# Mutating a nanobody against a DUF2442 domain-containing protein

The target is a DUF2442 domain-containing protein from Bacillota.

Target sequence: MKSPDIIRAKVLDDYLIHITFENGEERIFDIKPYLKYPVFKPLKDEKEFNSYKIVDGTIEWSCGADLSTDTFYIESKALKNNAIM

Starting nanobody, numbered sequentially: QVQLVESGGGSAQPGGSLRLSCAVSGSGFRLLIAGWFRQAPGKQRELVARIFTGDGETNYADSVKGRFTISRDNGWNTVYLQSNSLKPEDSAVYYCNVLPRGLSGGALHEYWGQGTQVTVSS

Folding the sequences together gives this model.
Amino acid sequence: MKSPDIIRAKVLDDYLIHITFENGEERIFDIKPYLKYPVFKPLKDEKEFNSYKIVDGTIEWSCGADLSTDTFYIESKALKNNAIM
Amino acid sequence: QVQLVESGGGSAQPGGSLRLSCAVSGSGFRLLIAGWFRQAPGKQRELVARIFTGDGETNYADSVKGRFTISRDNGWNTVYLQSNSLKPEDSAVYYCNVLPRGLSGGALHEYWGQGTQVTVSS
């Protein structure tokens, strides 16, 4: 039906994001493929990449970059410790 | 290749302490996340403690907050779990878990140790 909402996000090195969803799943999302788009280019700055919020179940950066919750969920990789439930 | 070897498990009395160690070996990577999970018979594997290597932020399960502490040596060659005020409910197989990132890039894969048994007498 719908992807679960994001409840926590932690940016990591190399433009990776550790994401916790409301259903308890943890996934790793790679934002690098999006850095070629103009709205996402500011994220190359470490200060901007670290300036994010969880809003309406998704991640938004202060520069205005965001993606849908579905994109974060569908394009992320599941961590095996959470996938078998 | 990343290899993990847990040690430090064993038997304890209620209120006792154990220090678990996870030796991390291999080359060509650095860790992004390290942590400890546990699994009791008939139950799902659960997070106990996690540390993010970039800034040292930690997460703990509510059931162990204030009693368990995750730590590491300076080189991330060993990850520790100091387990104090042990309860019978803490009995489980404890697994070390890491998420490495290859220095040359590549796919992300979690690695798991083989587990070390912790038994707290009732």

All structures and outcomes here are computed predictions, and none has been checked at the bench.

## p.Phe52Glu

Binding-wise, the p.Phe52Glu variant is predicted to be severely impaired. The binder's Phe52, in CDR2, rests against target Lys10, Leu12 and His18, and with glutamate no reliable docking emerges. This largely nonpolar strand surface probably needs the ring more than a charge to pair with the lysine.

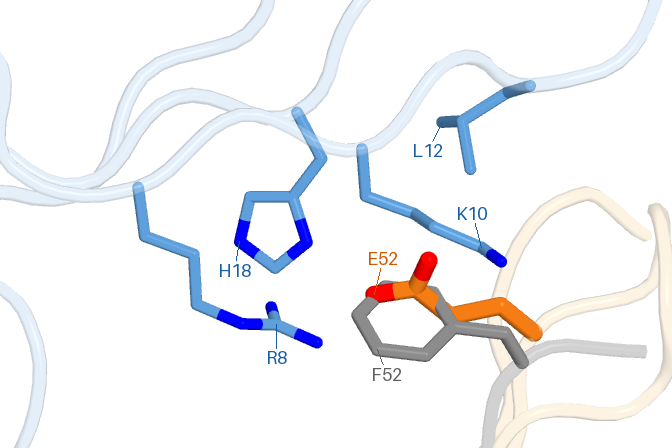
p.Phe52Glu near target Lys10, Leu12 and His18, with the old side chain gray, the new one orange and target residues blue. Throughout, dashed lines are the polar contacts of just the one model drawn; a bond that most other predictions lack is treated as absent in the text.

## p.Arg101Leu

Computed against the current lead, p.Arg101Leu is positive for binding. In CDR3, Arg101 forms a salt bridge with target Asp14, whereas leucine keeps only the packing against it. The contacts don't explain the gain, though exposed salt bridges are often worth little. The mutation carries forward.

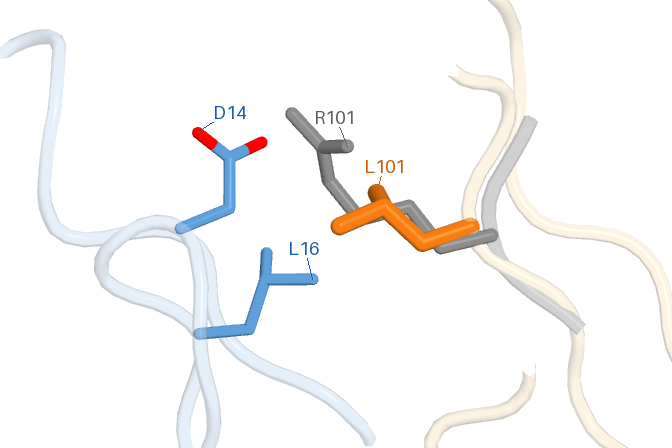
p.Arg101Leu beside target Asp14 and Leu16.

## p.Arg50Leu and p.Leu99Phe

Between the current lead and this double variant, the better predicted binder is the lead, by far. Arg50 in CDR2 pairs with target Glu26, and Leu99 in CDR3 sits against target Ile28. The variant finds no dependable placement, which could reflect the lost charge pair, crowding by the ring, or both.

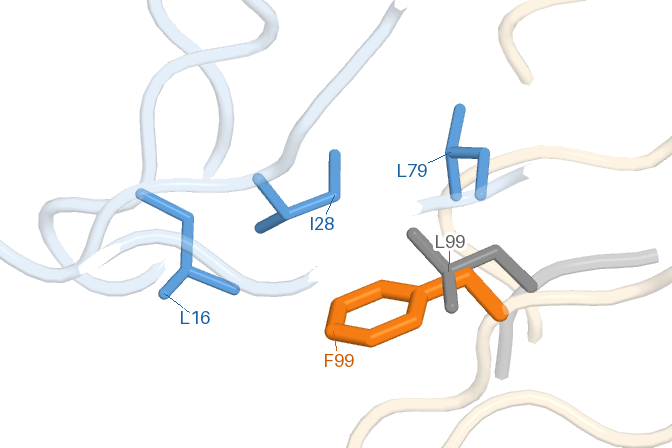
p.Leu99Phe with target Leu16, Ile28 and Leu79.

## p.Glu110Asp

Predicted binding is essentially unchanged with p.Glu110Asp, so the lead stays. Like the glutamate, this shorter CDR3 acid touches target Leu79 and hydrogen-bonds to the backbone of target Lys80. It adds packing on that lysine, while binder Leu108 loses its backbone hydrogen bond to target Lys77.

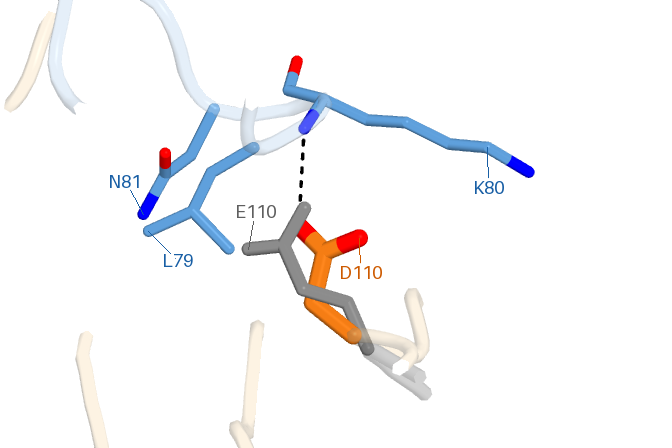
p.Glu110Asp beside target Leu79, Lys80 and Asn81.

## p.Glu110Trp

Modelled against the current lead, p.Glu110Trp comes out about flat for binding and is not kept. Tryptophan gives up the hydrogen bond to target Lys80 but lies against target His18 and Leu79. Binder Gln114 gains target Met85, while binder Phe37 and Leu108 lose their links to target Asn81 and Lys77, respectively. New packing may offset the losses.

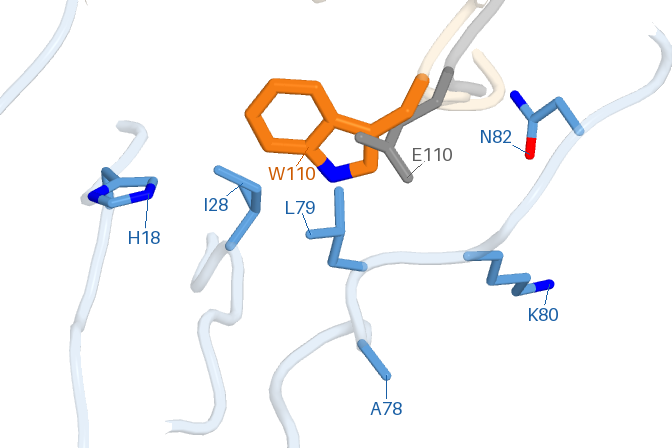
p.Glu110Trp among target His18, Leu79 and Lys80.

## p.Leu101Phe and p.Leu108Tyr

Of the current lead and this CDR3 variant, the lead is expected to bind better. Phe101 extends its packing from target Asp14 to Asp13. Tyr108 keeps target Leu16 and Ile28 but swaps the backbone hydrogen bond to Lys77 for packing.

Elsewhere, binder Leu32 reaches target Asp13 and binder Glu57 pairs with target Arg8, while framework Trp112 leaves target Asn81. The rings may shift the fit, but neither can be blamed individually.

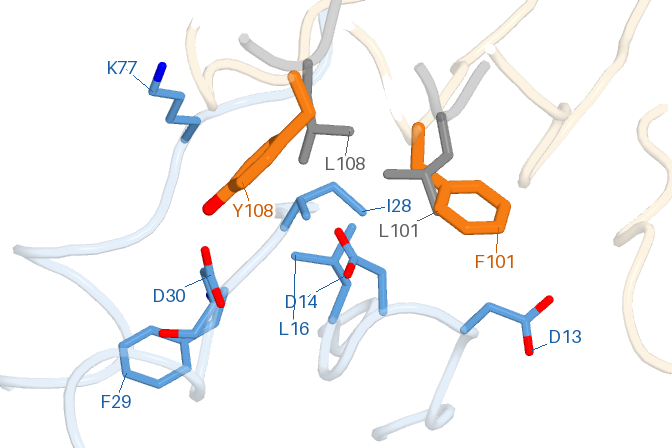
p.Leu101Phe and p.Leu108Tyr with target Asp13, Asp14, Leu16, Ile28 and Lys77.

## p.Asp55Trp

In the model, p.Asp55Trp badly impairs binding. Asp55 in CDR2 forms a salt bridge with target Lys10, which tryptophan only grazes. Binder Phe52 also slips off target Leu12, and binder Trp112 off target Asn81, suggesting that the small acid helps seat the nanobody.

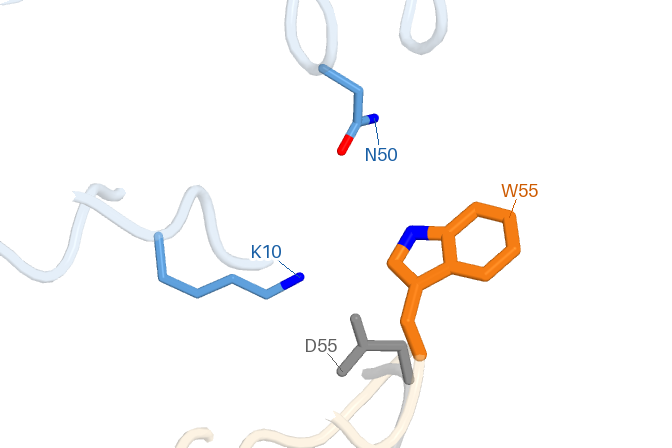
p.Asp55Trp near target Lys10 and Asn50.

## p.Phe52Ala

The computed outcome for p.Phe52Ala is strongly negative for binding relative to the lead. A methyl group cannot cover target Lys10, Leu12 and His18 as the ring does, and no convincing complex forms. Since alanine adds no charge, losing the ring appears damaging in itself.

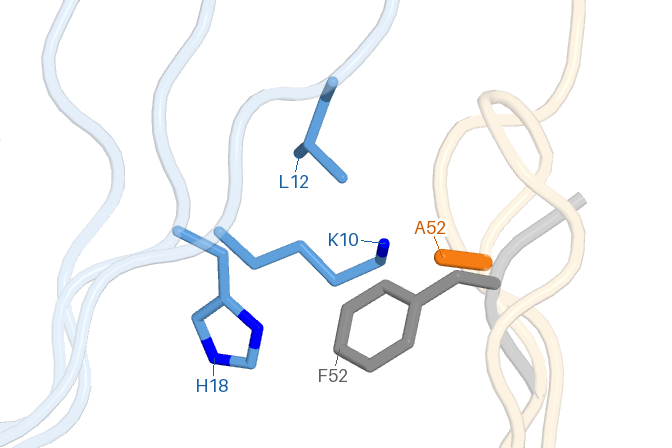
p.Phe52Ala facing target Lys10, Leu12 and His18.

## p.Leu32Lys

Set against p.Leu32Lys, the current lead is much the better predicted binder. Leu32 in CDR1 nestles against target Leu12. Lysine instead forms salt bridges with target Asp13 and Asp14 and touches Leu16.

Meanwhile, binder Arg30 loses target Asp13, binder Ile33 loses target His18, and binder Leu108 loses its bond to target Lys77. The new charge pairs seem to come at the expense of a better existing arrangement.

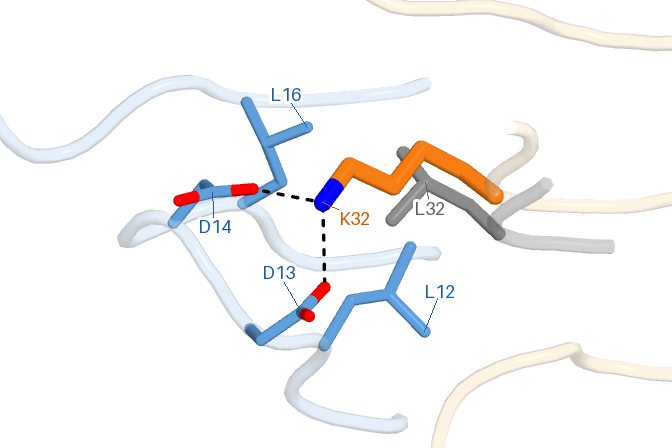
p.Leu32Lys among target Leu12, Asp13, Asp14 and Leu16.

## p.Gly54Arg

As for binding, the p.Gly54Arg variant is predicted to be improved, and it becomes the current lead. Gly54 in CDR2 has no lasting contact with the target. Arginine lies along target Val11, Leu12 and Asp13, forms salt bridges with Asp13 and the helix residue Glu46, and hydrogen-bonds to Asn50.

Its long stem and charged tip plausibly extend the interface from strand to helix, outweighing the loss of binder Leu108's hydrogen bond to target Lys77.

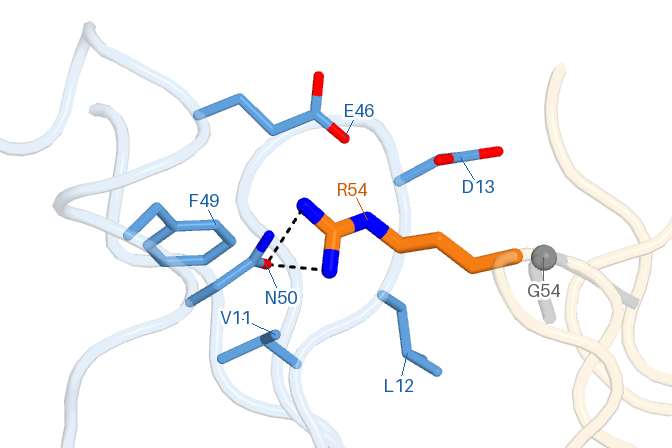
p.Gly54Arg with target Val11, Leu12, Asp13, Glu46 and Asn50.

## p.Phe52Tyr and p.Thr58Lys

Computed against the current lead, this CDR2 pair is positive for binding, and both mutations carry forward. Tyr52 preserves the ring's packing on target Lys10, Leu12 and His18 and adds a hydrogen bond to His18, which binder Arg50 now also touches. Neither threonine nor lysine at 58 engages the target consistently. Tyrosine is the easier explanation, but no variant separates the two.

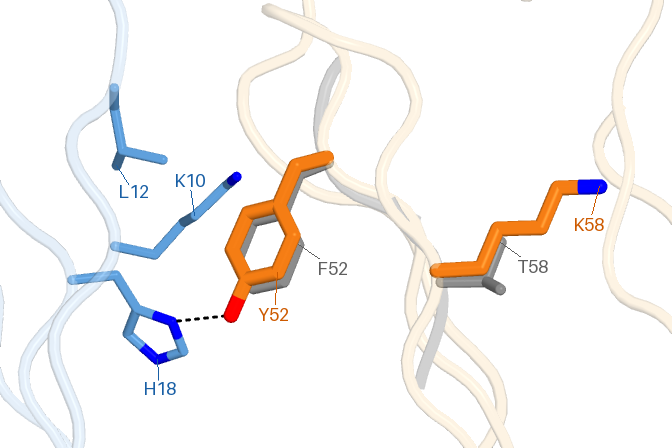
p.Phe52Tyr and p.Thr58Lys, with target Lys10, Leu12 and His18.

## p.Arg54Ser

Of the current lead and p.Arg54Ser, the model prefers the lead as a binder. Serine merely brushes target Lys10, Val11 and Asp13. It is uncharged and apparently too short to replace arginine's links to target Glu46 and Asn50.

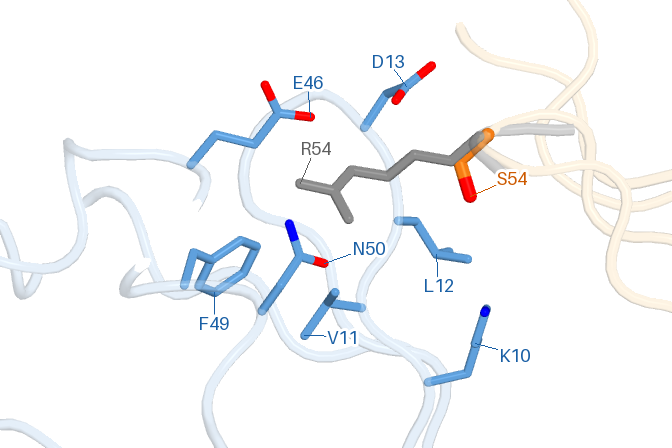
p.Arg54Ser near target Val11, Asp13, Glu46 and Asn50.

## p.Glu57Asp

Expected binding is about the same with p.Glu57Asp, and the lead stands. Either acid at this CDR2 position packs against target Lys10 and forms a salt bridge with it. The flexible lysine can presumably absorb the difference in length.

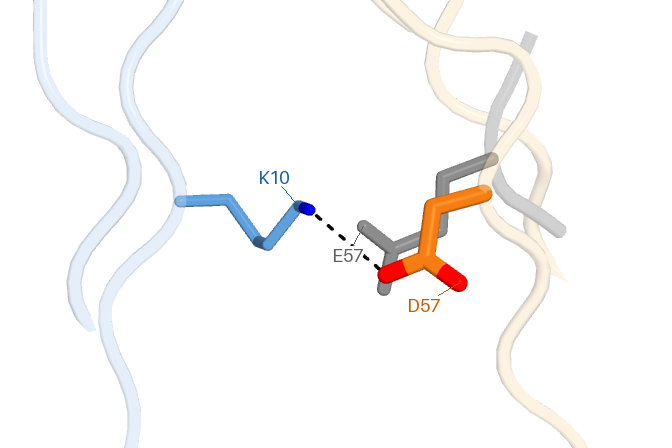
p.Glu57Asp beside target Lys10.

## p.Arg54Gln

Compared with the current lead, p.Arg54Gln is computed to be negative for binding. Glutamine touches target Leu12 and hydrogen-bonds to the Val11 backbone, but loses the salt bridges and the bond to target Asn50. Binder Ile33 also leaves target Leu12. A neutral polar group seems a poor substitute beside these acids.

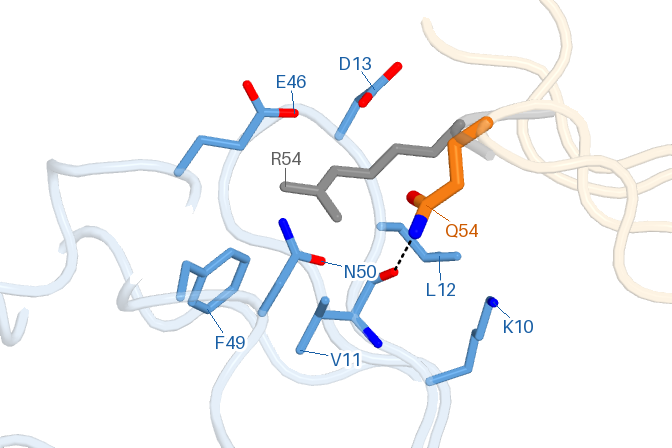
p.Arg54Gln with target Val11, Leu12, Asp13 and Glu46.

## p.Arg50Gly and p.Tyr52Asp

Between this variant and the current lead, predicted binding overwhelmingly favors the lead. The mutations remove both Arg50's salt bridge to target Glu26 and the ring covering target Lys10, Leu12 and His18. No trustworthy docking remains. That fits the earlier results at 52, although the individual effects are unresolved.

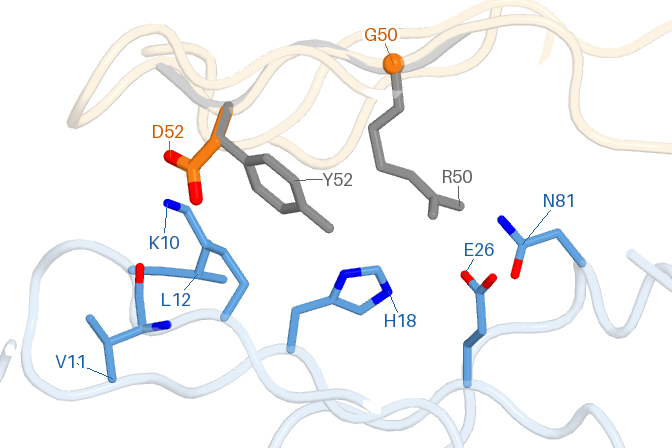
p.Arg50Gly and p.Tyr52Asp laid onto the earlier design's pose, near target Lys10, Leu12, His18 and Glu26.

## p.Tyr52Met and p.Glu110Leu

Binding-wise, this variant is modelled as heavily impaired. Of the tyrosine's target partners, Met52 keeps only Lys10. Leu110 retains target Leu79 but loses the packing and backbone hydrogen bonds to Lys80 and Asn81. Binder Phe37 also leaves target Asn81, and binder Arg50 leaves target His18. Given the earlier tolerance at 110, the missing ring is the likelier cause, though that is an inference.

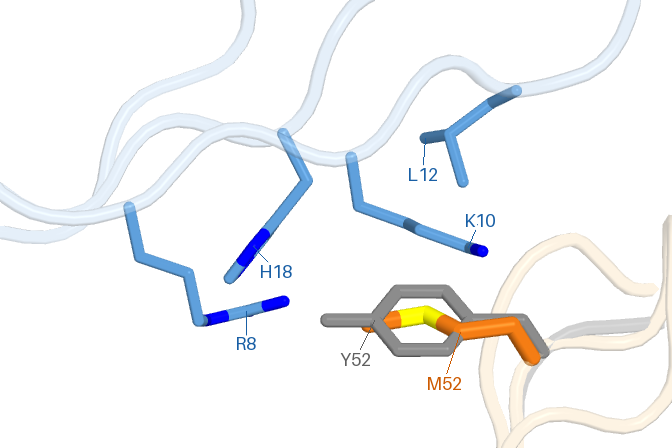
p.Tyr52Met against target Lys10, Leu12 and His18.

## p.Arg54Lys and p.Leu99Trp

Computed against the current lead, this pair is sharply negative for binding. Lys54 keeps the salt bridge to target Glu46 and packing on Leu12 and Asp13, but loses Val11, the Asp13 salt bridge and the Asn50 hydrogen bond. Trp99 adds target Leu79 to the existing Ile28 contact. A thinner polar network, excess bulk or both could be responsible.

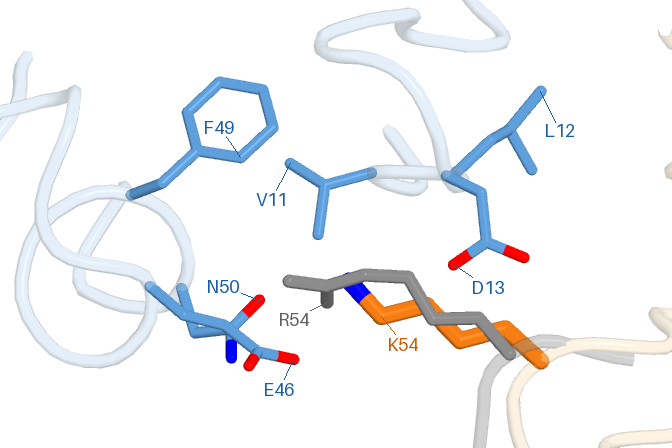
p.Arg54Lys with target Leu12, Asp13, Glu46 and Asn50.

## The final design

The best design overall combines p.Phe52Tyr, p.Gly54Arg, p.Thr58Lys and p.Arg101Leu. It has a confidently modelled interface and is predicted to bind far better than the starting nanobody.

Final sequence: QVQLVESGGGSAQPGGSLRLSCAVSGSGFRLLIAGWFRQAPGKQRELVARIYTRDGEKNYADSVKGRFTISRDNGWNTVYLQSNSLKPEDSAVYYCNVLPLGLSGGALHEYWGQGTQVTVSS

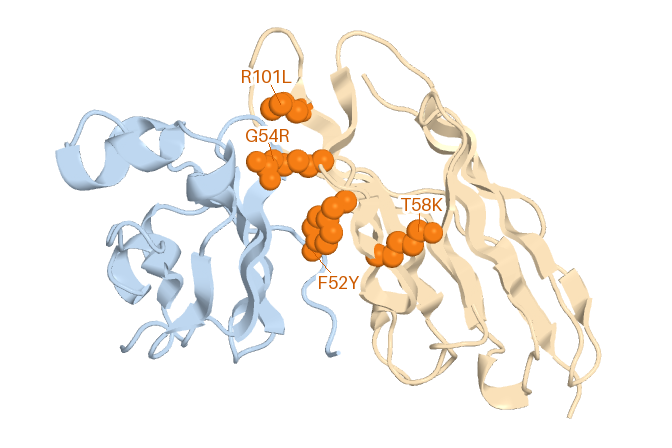
The final complex, with the target pale blue, the binder pale orange and side chains that differ from the start as orange spheres.

## What this target wants

The predictions favor an interface built around CDR2. Binder position 52 wants an aromatic ring over target Lys10, Leu12 and His18. At 54, arginine does best among the residues tried, linking target Asp13, Glu46 and Asn50. Target Lys10 suits acidic partners: aspartate at 55, and either acid at 57.

Leucine is favored over lysine at binder position 32 and over arginine at 101. Keeping binder Arg50 opposite target Glu26, and Leu99 and Leu108 against target Ile28, looks prudent, although these change only in pairs of mutations. Position 110 accepts glutamate, aspartate or tryptophan.

The models argue against removing the ring at 52, putting tryptophan at 55 and, less certainly, replacing the CDR3 leucines with aromatics. They also caution against adding a salt bridge that displaces existing contacts.